Interviewer: The target is a reverse transcriptase zinc-binding domain-containing protein from Digitaria exilis, possibly just one domain of it: MHLLFSCPFAQACWIYLGVLWDLSLHFDIMILRVRESFGSIIFREVIIMAMWSIWTHRNSIIFDGGSLSFMLWRRSFIEGMNSVILRVKPIMKDKINLWLSSLL

The starting binder is a nanobody, numbered sequentially along its chain: QVQLVQSGGGLVQAGGSLRLSCAASVRIYILPRMGWYRQAPGKQRELVADIRVTGRTIYADSGKGRFTISRDNAKNTVYLQMNRLKPEDTAVYYCHAVWGIITRREAWGQGTQVTVSS

Structure prediction before any mutation:
């Protein structure tokens, strides 16, 4: 779906996350390529949270009359990731938390 | 996917000033960390200054009080203002960006020579 991948807002979100989509490929192959390069056991949960937060942010603009905001999206995504982090092994939680704090 | 293009640098007398520029191929407000490193001949690359998307700055002791890092989101550029330059500041200076909250990514600029003569 182009809304989740190719629009300028979505592209900024994926760049920030460090996820590179090859939109010239079939969707199944796109997902496999990112999963292979991702190398994390929480890939599915992270990608779903990213797509969900992009989708809901864009939908809130359409229905609520606001404007796209990378900073508001980032805050929502980080809050969602804190929920995901509660379900991962302690060593992975520590790495993700240190990585998040080092970027802010 | 992210490219960094540096400008500035060159030869300057001790006590002089230079401003280094680093332009990014994407909007810099999506790059959480940008900064400058330097490498003198025979030495390891070392941090000079770092600026976060929040505006927080970190300076190495060697340039503290003389160097200022800044972001200009409108020009998509990070600057390093270097004042009161000393011969020991002579090095190749590299722009650096770190992003990718899920998968760490980084990019380096091409490097620019700064030479401070006595």
């Amino acid at each position: 779906m182009h809304l989740l991948f190719s629009c300028p807002f979505a592209q900024a979100c994926w760049i920030y996350l460090g996820v590179l989509w090859d939109l010239s490929l079939h969707f199944d192959i796109m997902i496999l390529r990112v999963r292979e390069s991702f190398g994390s056991i929480i890939f599915r949960e992270v990608i779903i949270m990213a797509m969900w937060s992009i989708w809901t942010h864009r939908n809130s603009i359409i229905f609520d009359g606001g404007s796209l905001s990378f900073m508001l999206w980032r805050r929502s995504f980080i809050e969602g990731m804190n929920s995901v982090i509660l379900r991962v092994k302690p060593i992975m939680k520590d790495k993700i938390n240190l990585w998040l704090s080092s970027l802010l | 996917q992210v490219q960094l293009v540096q400008s500035g640098g060159g030869l300057v007398q001790a006590g002089g000033s230079l401003r280094l520029s680093c332009a990014a191929s994407v909007r810099i407000y999506i790059l959480p960390r940008m900064g400058w490193y330097r490498q003198a001949p025979g030495k390891q690359r070392e941090l000079v200054a770092d600026i976060r998307v929040t505006g927080r700055t970190i300076y190495a002791d060697s340039g503290k009080g003389r160097f200022t890092i800044s972001r200009d989101n409108a020009k998509n550029t990070v600057y390093l203002q270097m004042n009161r330059l000393k011969p020991e500041d002579t090095a190749v200076y590299y722009c650096h960006a770190v992003w990718g909250i899920i998968t760490r990514r980084e990019a380096w600029g091409q490097g620019t020579q700064v030479t401070v003569s006595s």

Where do they meet?

Designer: On a largely hydrophobic patch of helices and loops. The binder's CDR3 makes backbone hydrogen bonds along target residues Ile15 to Gly18, while CDR1 rests against the target's Ala12, Ile15, Tyr16 and Phe70. All the structures and binding effects here come from computation, not measurement. Each mutant is compared with the baseline, the best design so far.

Interviewer: What does Arg52 to Gln do in the binder's CDR2?

Designer: It is predicted to be neutral, so the baseline stays. Arginine only grazes the target's Ser101 and Leu104, and glutamine still grazes Leu104. The positive charge seems to matter little at this edge.

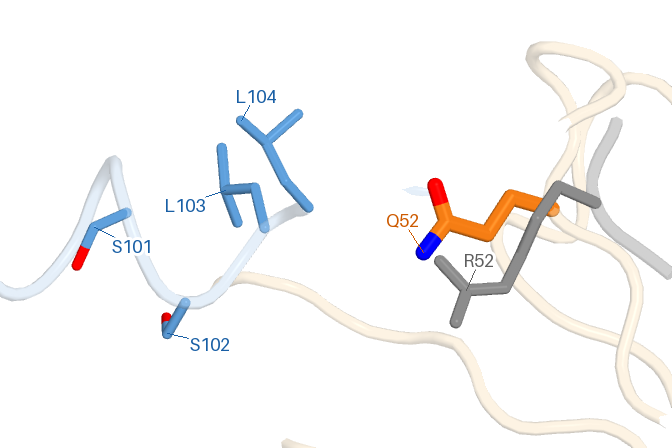
Arg52 to Gln near target Ser101 to Leu104, with the old side chain gray, the new one orange and target residues blue. The close-ups each come from a single predicted structure, whose polar contacts are dashed; some don't hold up in repeat predictions, and the text doesn't count them.

Interviewer: And Gly100 to Ile, Ile102 to Pro and Arg104 to Gln, together in CDR3?

Designer: That mutant comes out behind in the prediction, with no reliable placement on the target. In the baseline, Gly100 and Ile102 make backbone hydrogen bonds to the target's Tyr16 and Leu17, while Arg104 has no steady partner. Proline lacks an amide hydrogen and might disrupt that pairing, but the replacements can't be judged separately.

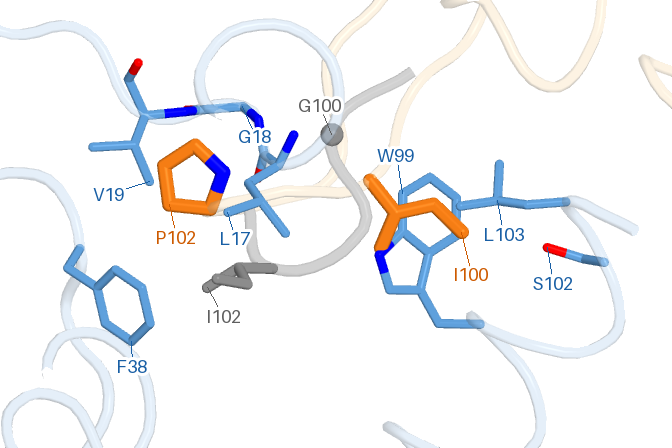
Ile102 to Pro and Gly100 to Ile, overlaid on the baseline pose near target Leu17, Val19 and Phe38.

Interviewer: What about Arg33 to Phe, Ile101 to Val and Arg105 to Leu?

Designer: They are predicted to impair binding, and the binding mode becomes uncertain. Arg33 only brushes the target, but Ile101 sits among its Tyr16, Leu17, Phe77, Trp99 and Leu103, and Arg105 hydrogen-bonds to its Gly18 backbone. A leucine side chain can't make that bond, which may be part of the cost.

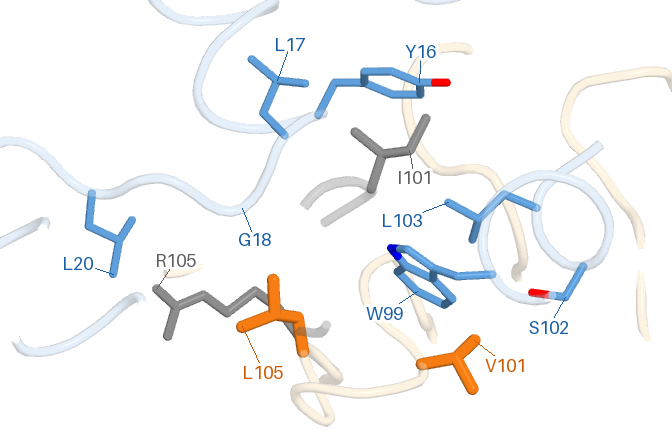
Ile101 to Val and Arg105 to Leu, overlaid on the baseline pose near target Tyr16, Leu17, Gly18 and Leu20.

Interviewer: How does Tyr29 to Met fare in CDR1?

Designer: It comes out level in the prediction and isn't kept. Tyrosine lies against the target's Phe70, and methionine keeps that contact while also reaching Met71. A long, nonpolar side chain can apparently stand in for the ring.

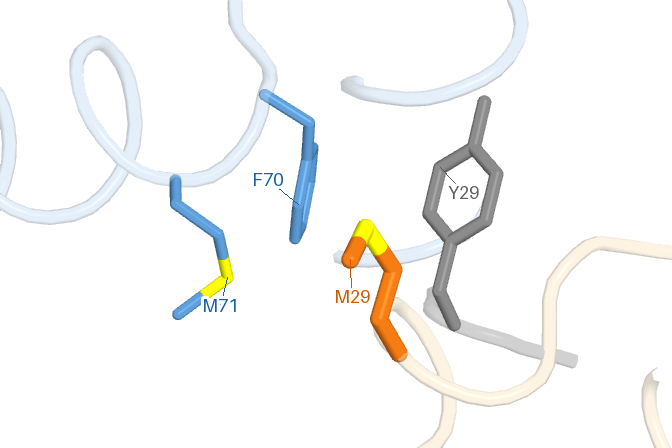
Tyr29 to Met beside target Phe70 and Met71.

Interviewer: Suppose the binder takes Ile30 to Ala, Thr54 to Trp and Ile102 to Phe.

Designer: The combination is predicted to be deleterious, and no convincing complex emerges. Ile30 normally covers the target's Ala12, Ile15 and Phe70, Ile102 nestles among its Leu17, Val19, Phe38 and Val46, and Thr54 has no steady contact. Shrinking one hydrophobic anchor or enlarging the other could each be responsible.

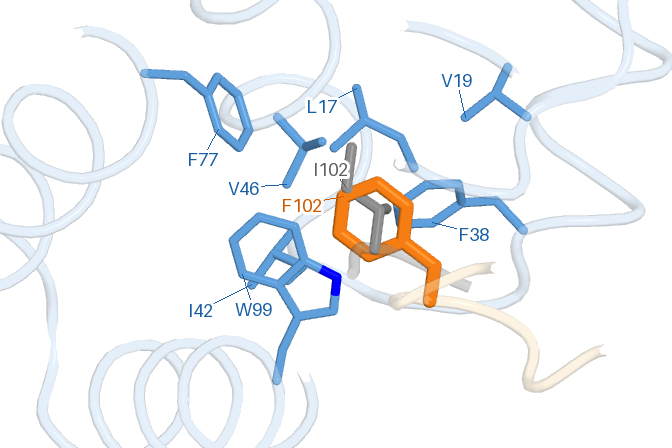
Ile102 to Phe among target Leu17, Val19, Phe38 and Val46.

Interviewer: What happens with Thr103 to Ile in CDR3?

Designer: It comes out far ahead in the prediction and becomes the baseline. The backbone hydrogen bond to the target's Leu17 survives, and isoleucine adds packing against its Val34 and Ser37, although the binder's Gln1 loses touch with target Leu20. Threonine and isoleucine branch alike, so the gain probably comes from trading a hydroxyl for more hydrocarbon to lay against this helix.

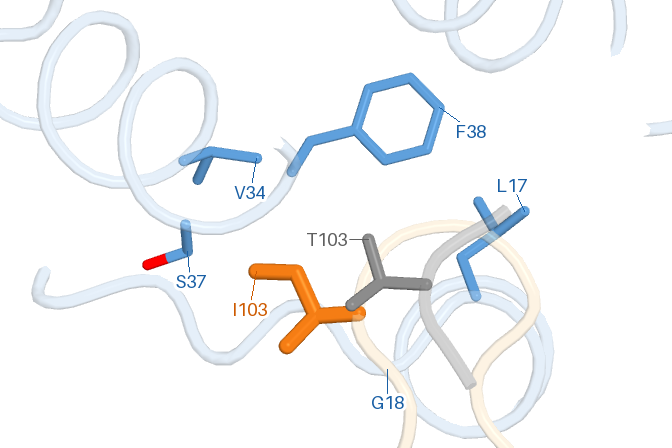
Thr103 to Ile near target Leu17, Val34, Ser37 and Phe38.

Interviewer: And the binder's Ile101 to Ala?

Designer: This is predicted to improve binding, so it joins Ile103 in the baseline. Alanine gives up packing against the target's Phe77 and Trp99, but still touches Tyr16, Leu17 and Leu103 and keeps every backbone hydrogen bond. Lost contacts alone don't explain a gain. My inference is that space is tight, and a methyl group lets the backbone settle more comfortably.

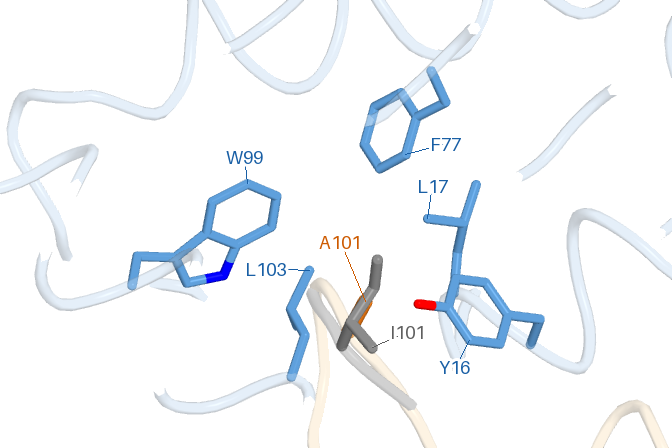
Ile101 to Ala among target Tyr16, Leu17, Phe77, Trp99 and Leu103.

Interviewer: What about the binder's own Trp99 to Gly?

Designer: That is predicted to be strongly deleterious. Tryptophan both leans on the target's Ile15 and hydrogen-bonds to its backbone, whereas glycine only skims Ile15 and Gly18. New contacts appear elsewhere, including binder Val53 with target Arg74 and binder Arg56 with target Leu104, but they apparently can't make up for the indole ring.

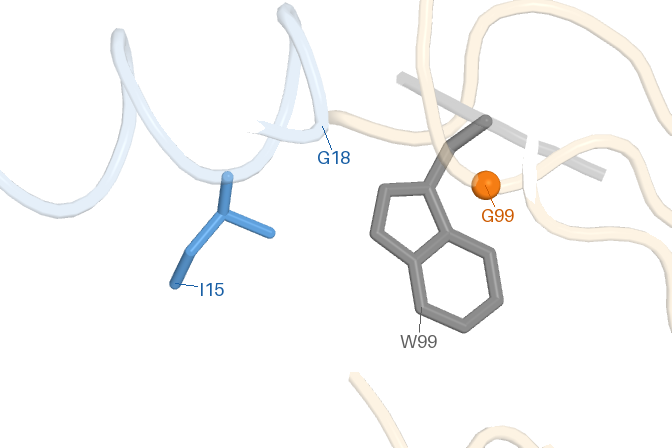
Binder Trp99 to Gly beside target Ile15 and Gly18.

Interviewer: How does Ile102 to Leu compare?

Designer: It comes out behind in the prediction. Leucine stays against the target's Leu17, Phe38 and Val46, exchanging Val19 for Ile47 and Trp99. Meanwhile the binder's Ala101 loses its backbone hydrogen bond to target Leu17, and Ile103 shifts off target Ser37. Moving the branch point may nudge the loop out of its best alignment.

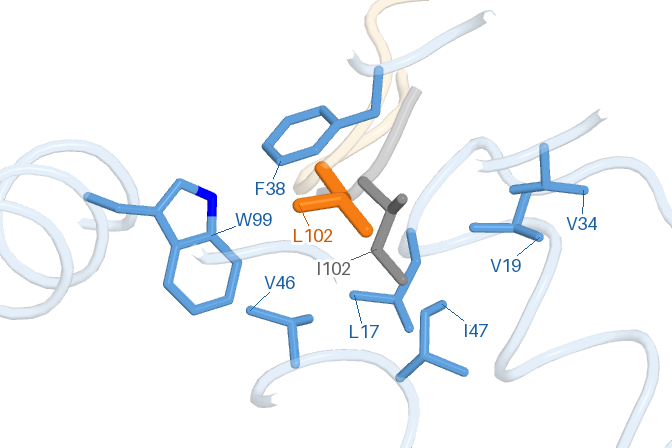
Ile102 to Leu among target Leu17, Val19, Phe38, Val46, Ile47 and Trp99.

Interviewer: And Gly100 to Ile on its own?

Designer: It is predicted to impair binding severely, leaving no dependable pose. Glycine's backbone hydrogen-bonds to the target's Tyr16. That close approach may leave no room for a side chain, or may need backbone angles that glycine adopts most easily.

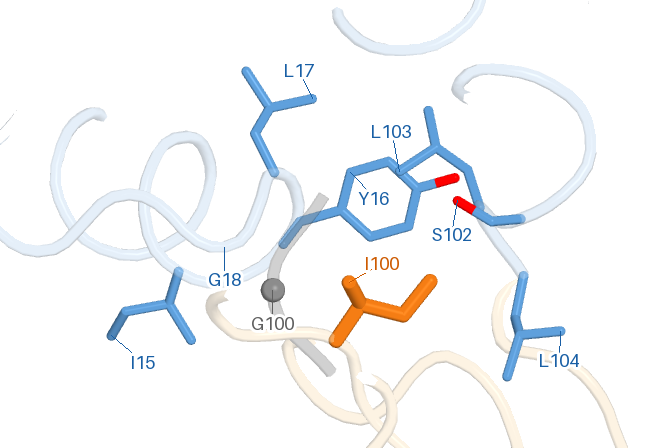
Gly100 to Ile near target Ile15, Tyr16, Leu17 and Leu103.

Interviewer: What of Ile30 to Phe, Gly100 to Val and Ala101 to Gly together?

Designer: The mutant comes out far behind in the prediction, with its position unresolved. It alters the binder's packing on target Ala12, Ile15 and Phe70, along with residues that pair with target Tyr16 and Leu17. Valine at 100 is a suspect, given the isoleucine result, though it isn't isolated here.

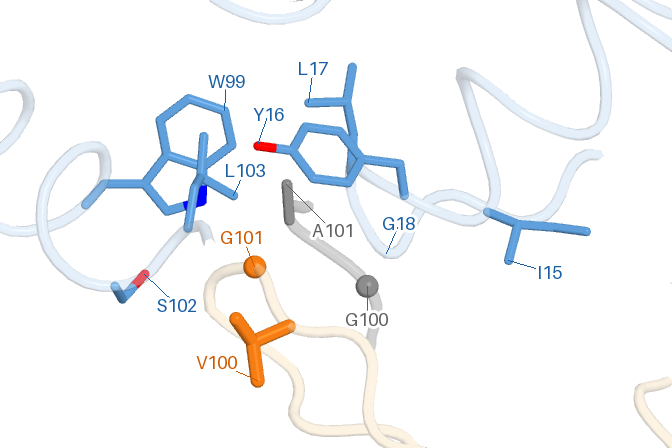
Ala101 to Gly and Gly100 to Val near target Ile15 to Gly18 and Trp99.

Interviewer: What does the binder's Tyr29 to Arg do?

Designer: It is predicted to be highly deleterious, and the nanobody finds no clear seat. In this baseline, tyrosine touches the target's Phe70 and Ser67 and hydrogen-bonds to the Ser67 backbone. Methionine was tolerated earlier, so the likelier trouble is putting a charge on a hydrophobic patch, rather than losing the hydroxyl.

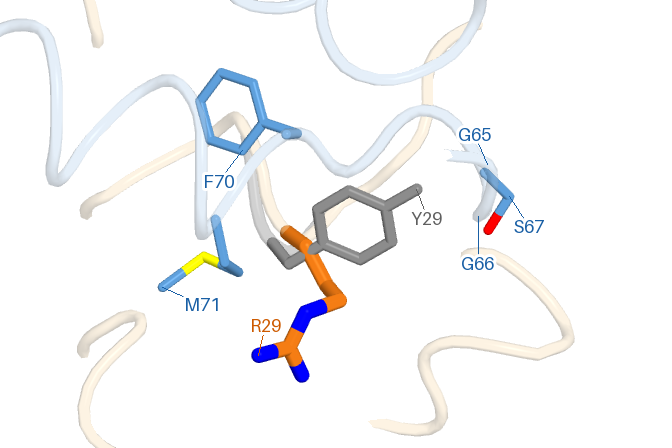
Tyr29 to Arg near target Ser67, Phe70 and Met71.

Interviewer: And Gly100 to Trp?

Designer: It comes out well behind in the prediction, without a trustworthy complex. The largest side chain now sits where the binder's backbone meets the target's Tyr16. As with isoleucine, crowding or backbone strain is a plausible cause.

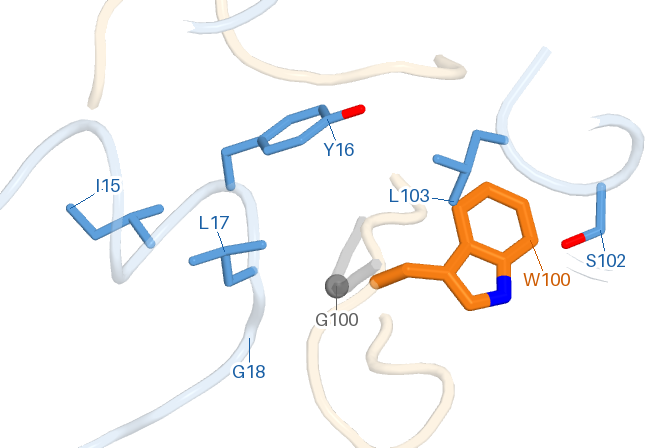
Gly100 to Trp, overlaid on the baseline pose near target Ile15 to Gly18 and Leu103.

Interviewer: How about the binder's Ala101 to Val?

Designer: Valine is predicted to impair binding. It keeps the backbone hydrogen bonds and regains packing against the target's Trp99, and the binder's Gln1 touches target Leu20 again. The contacts don't account for the loss, but both valine and isoleucine trail alanine, which suggests a branched side chain fits poorly here.

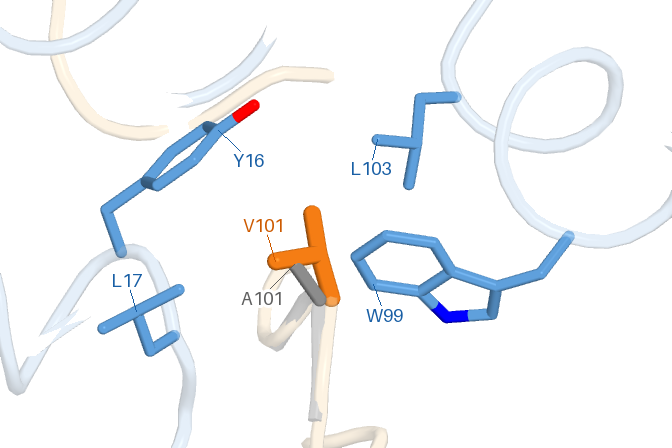
Ala101 to Val among target Tyr16, Leu17, Trp99 and Leu103.

Interviewer: What happens with Arg52 to Ile, Ile102 to Met and Arg104 to Pro?

Designer: Together they are predicted to be beneficial, and all three enter the baseline. Methionine keeps the backbone bond to the target's Leu17 and its packing on Leu17, Phe38 and Val46, leaving Val19 for Phe43 and Ile47. The binder's Ile103 also gains target Phe38. Position 52 gives up a hydrogen bond that it makes in the outgoing baseline to target Leu104, and position 104 still has no steady contact. Unbranched methionine may thread into the pocket more easily than leucine, and proline may stiffen the loop, but no replacement can take the credit alone.

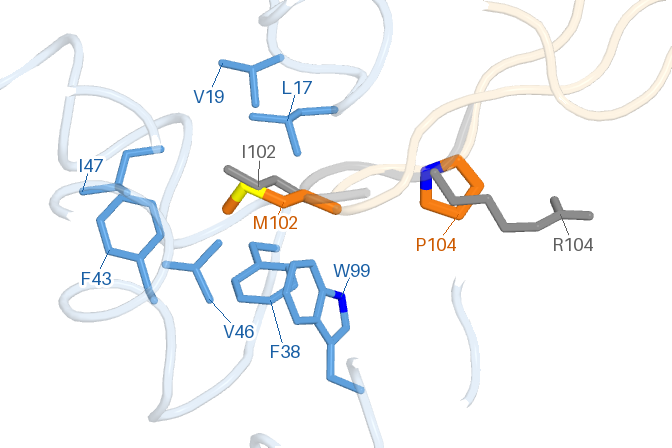
Ile102 to Met and Arg104 to Pro near target Leu17, Phe38, Phe43, Val46 and Ile47.

Interviewer: And the binder's Ala101 to Tyr?

Designer: It is predicted to impair binding greatly, with no credible docking. Alanine tucks against the target's Tyr16 and Leu17 while its backbone bonds to both and to target Trp99. An aromatic ring probably overfills that space.

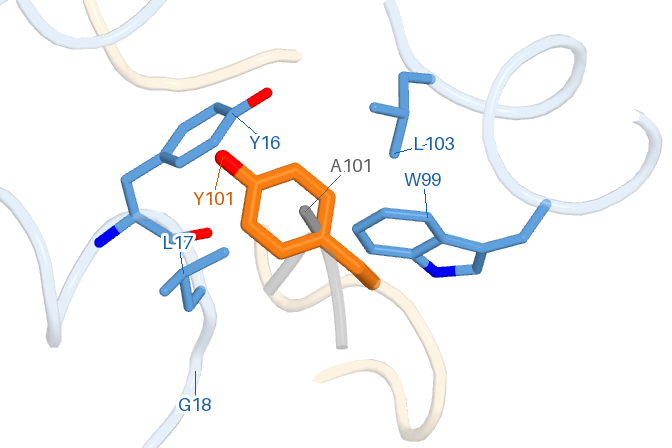
Ala101 to Tyr, overlaid on the baseline pose near target Tyr16, Leu17, Trp99 and Leu103.

Interviewer: What about Tyr29 to Thr?

Designer: That mutant comes out far behind in the prediction, and its pose is unsettled. Short, polar threonine presumably can't cover the target's Phe70 as tyrosine or methionine does.

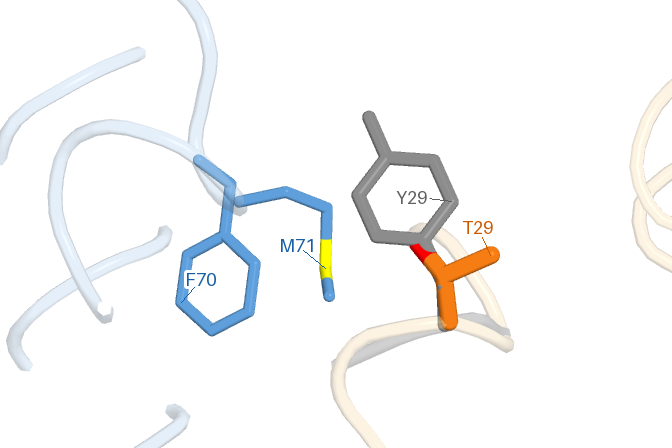
Tyr29 to Thr, overlaid on the baseline pose beside target Phe70 and Met71.

Interviewer: And Tyr29 to Phe, Trp99 to Ile and Ala101 to Leu in the binder?

Designer: The set is predicted to be strongly deleterious, yielding no firm arrangement. Phenylalanine retains a ring that could meet the target's Phe70, but isoleucine can't supply tryptophan's hydrogen bond to target Ile15, and leucine adds bulk beside target Tyr16 and Leu17. Those two changes echo earlier losses, though their shares can't be separated.

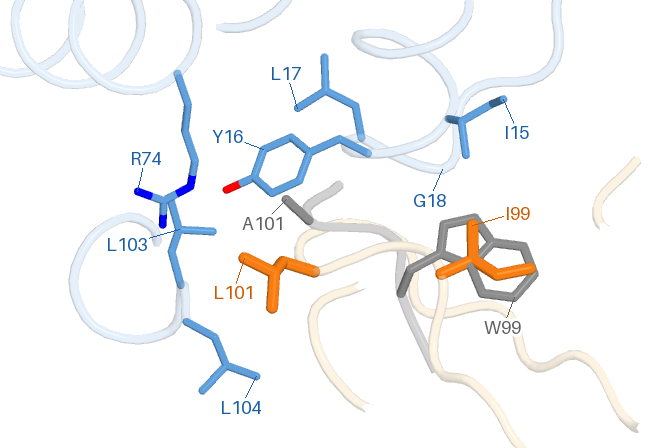
Ala101 to Leu and Trp99 to Ile, overlaid on the baseline pose near target Ile15 to Gly18 and Leu103.

Interviewer: Which design is best overall?

Designer: The one carrying Arg52 to Ile, Ile101 to Ala, Ile102 to Met, Thr103 to Ile and Arg104 to Pro. It comes out far ahead of the start in the prediction, with a confidently modelled interface.

Its sequence is: QVQLVQSGGGLVQAGGSLRLSCAASVRIYILPRMGWYRQAPGKQRELVADIIVTGRTIYADSGKGRFTISRDNAKNTVYLQMNRLKPEDTAVYYCHAVWGAMIPREAWGQGTQVTVSS

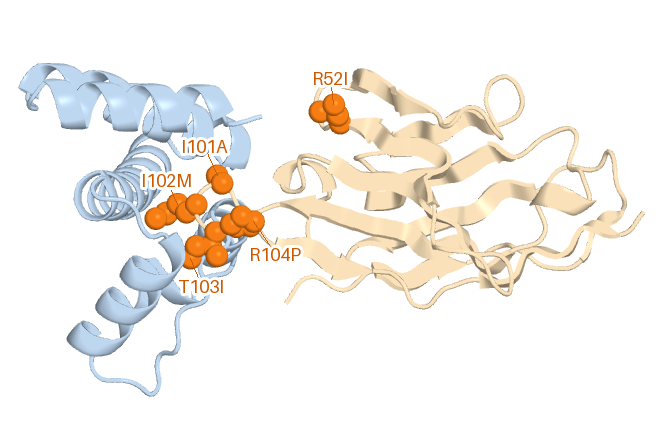
The whole final complex, with the target pale blue, the binder pale orange and side chains that differ from the start as orange spheres.

Interviewer: So what does this target want from a binder?

Designer: The predictions favor a CDR3 whose backbone, from 100 to 103, pairs closely with the target's Tyr16 and Leu17. That stretch does best with glycine at 100, alanine at 101, a fitting hydrophobic chain at 102 and isoleucine at 103, facing the target helix around Ser37 and Phe38. At 102, isoleucine beats leucine, and methionine is favored as part of a combination.

On either side, the binder's Trp99 holds target Ile15 and its Arg105 bonds to target Gly18. In CDR1, Ile30 and a sizeable, uncharged residue at 29 cover target Phe70, although Ile30 and Arg105 are never changed alone.

The predictions argue against bulk at binder positions 100 and 101, removing the tryptophan at 99, and a charged or short polar residue at 29. Extra contacts alone are a poor guide here, since side chains seem to help only when they leave the backbone pairing comfortable.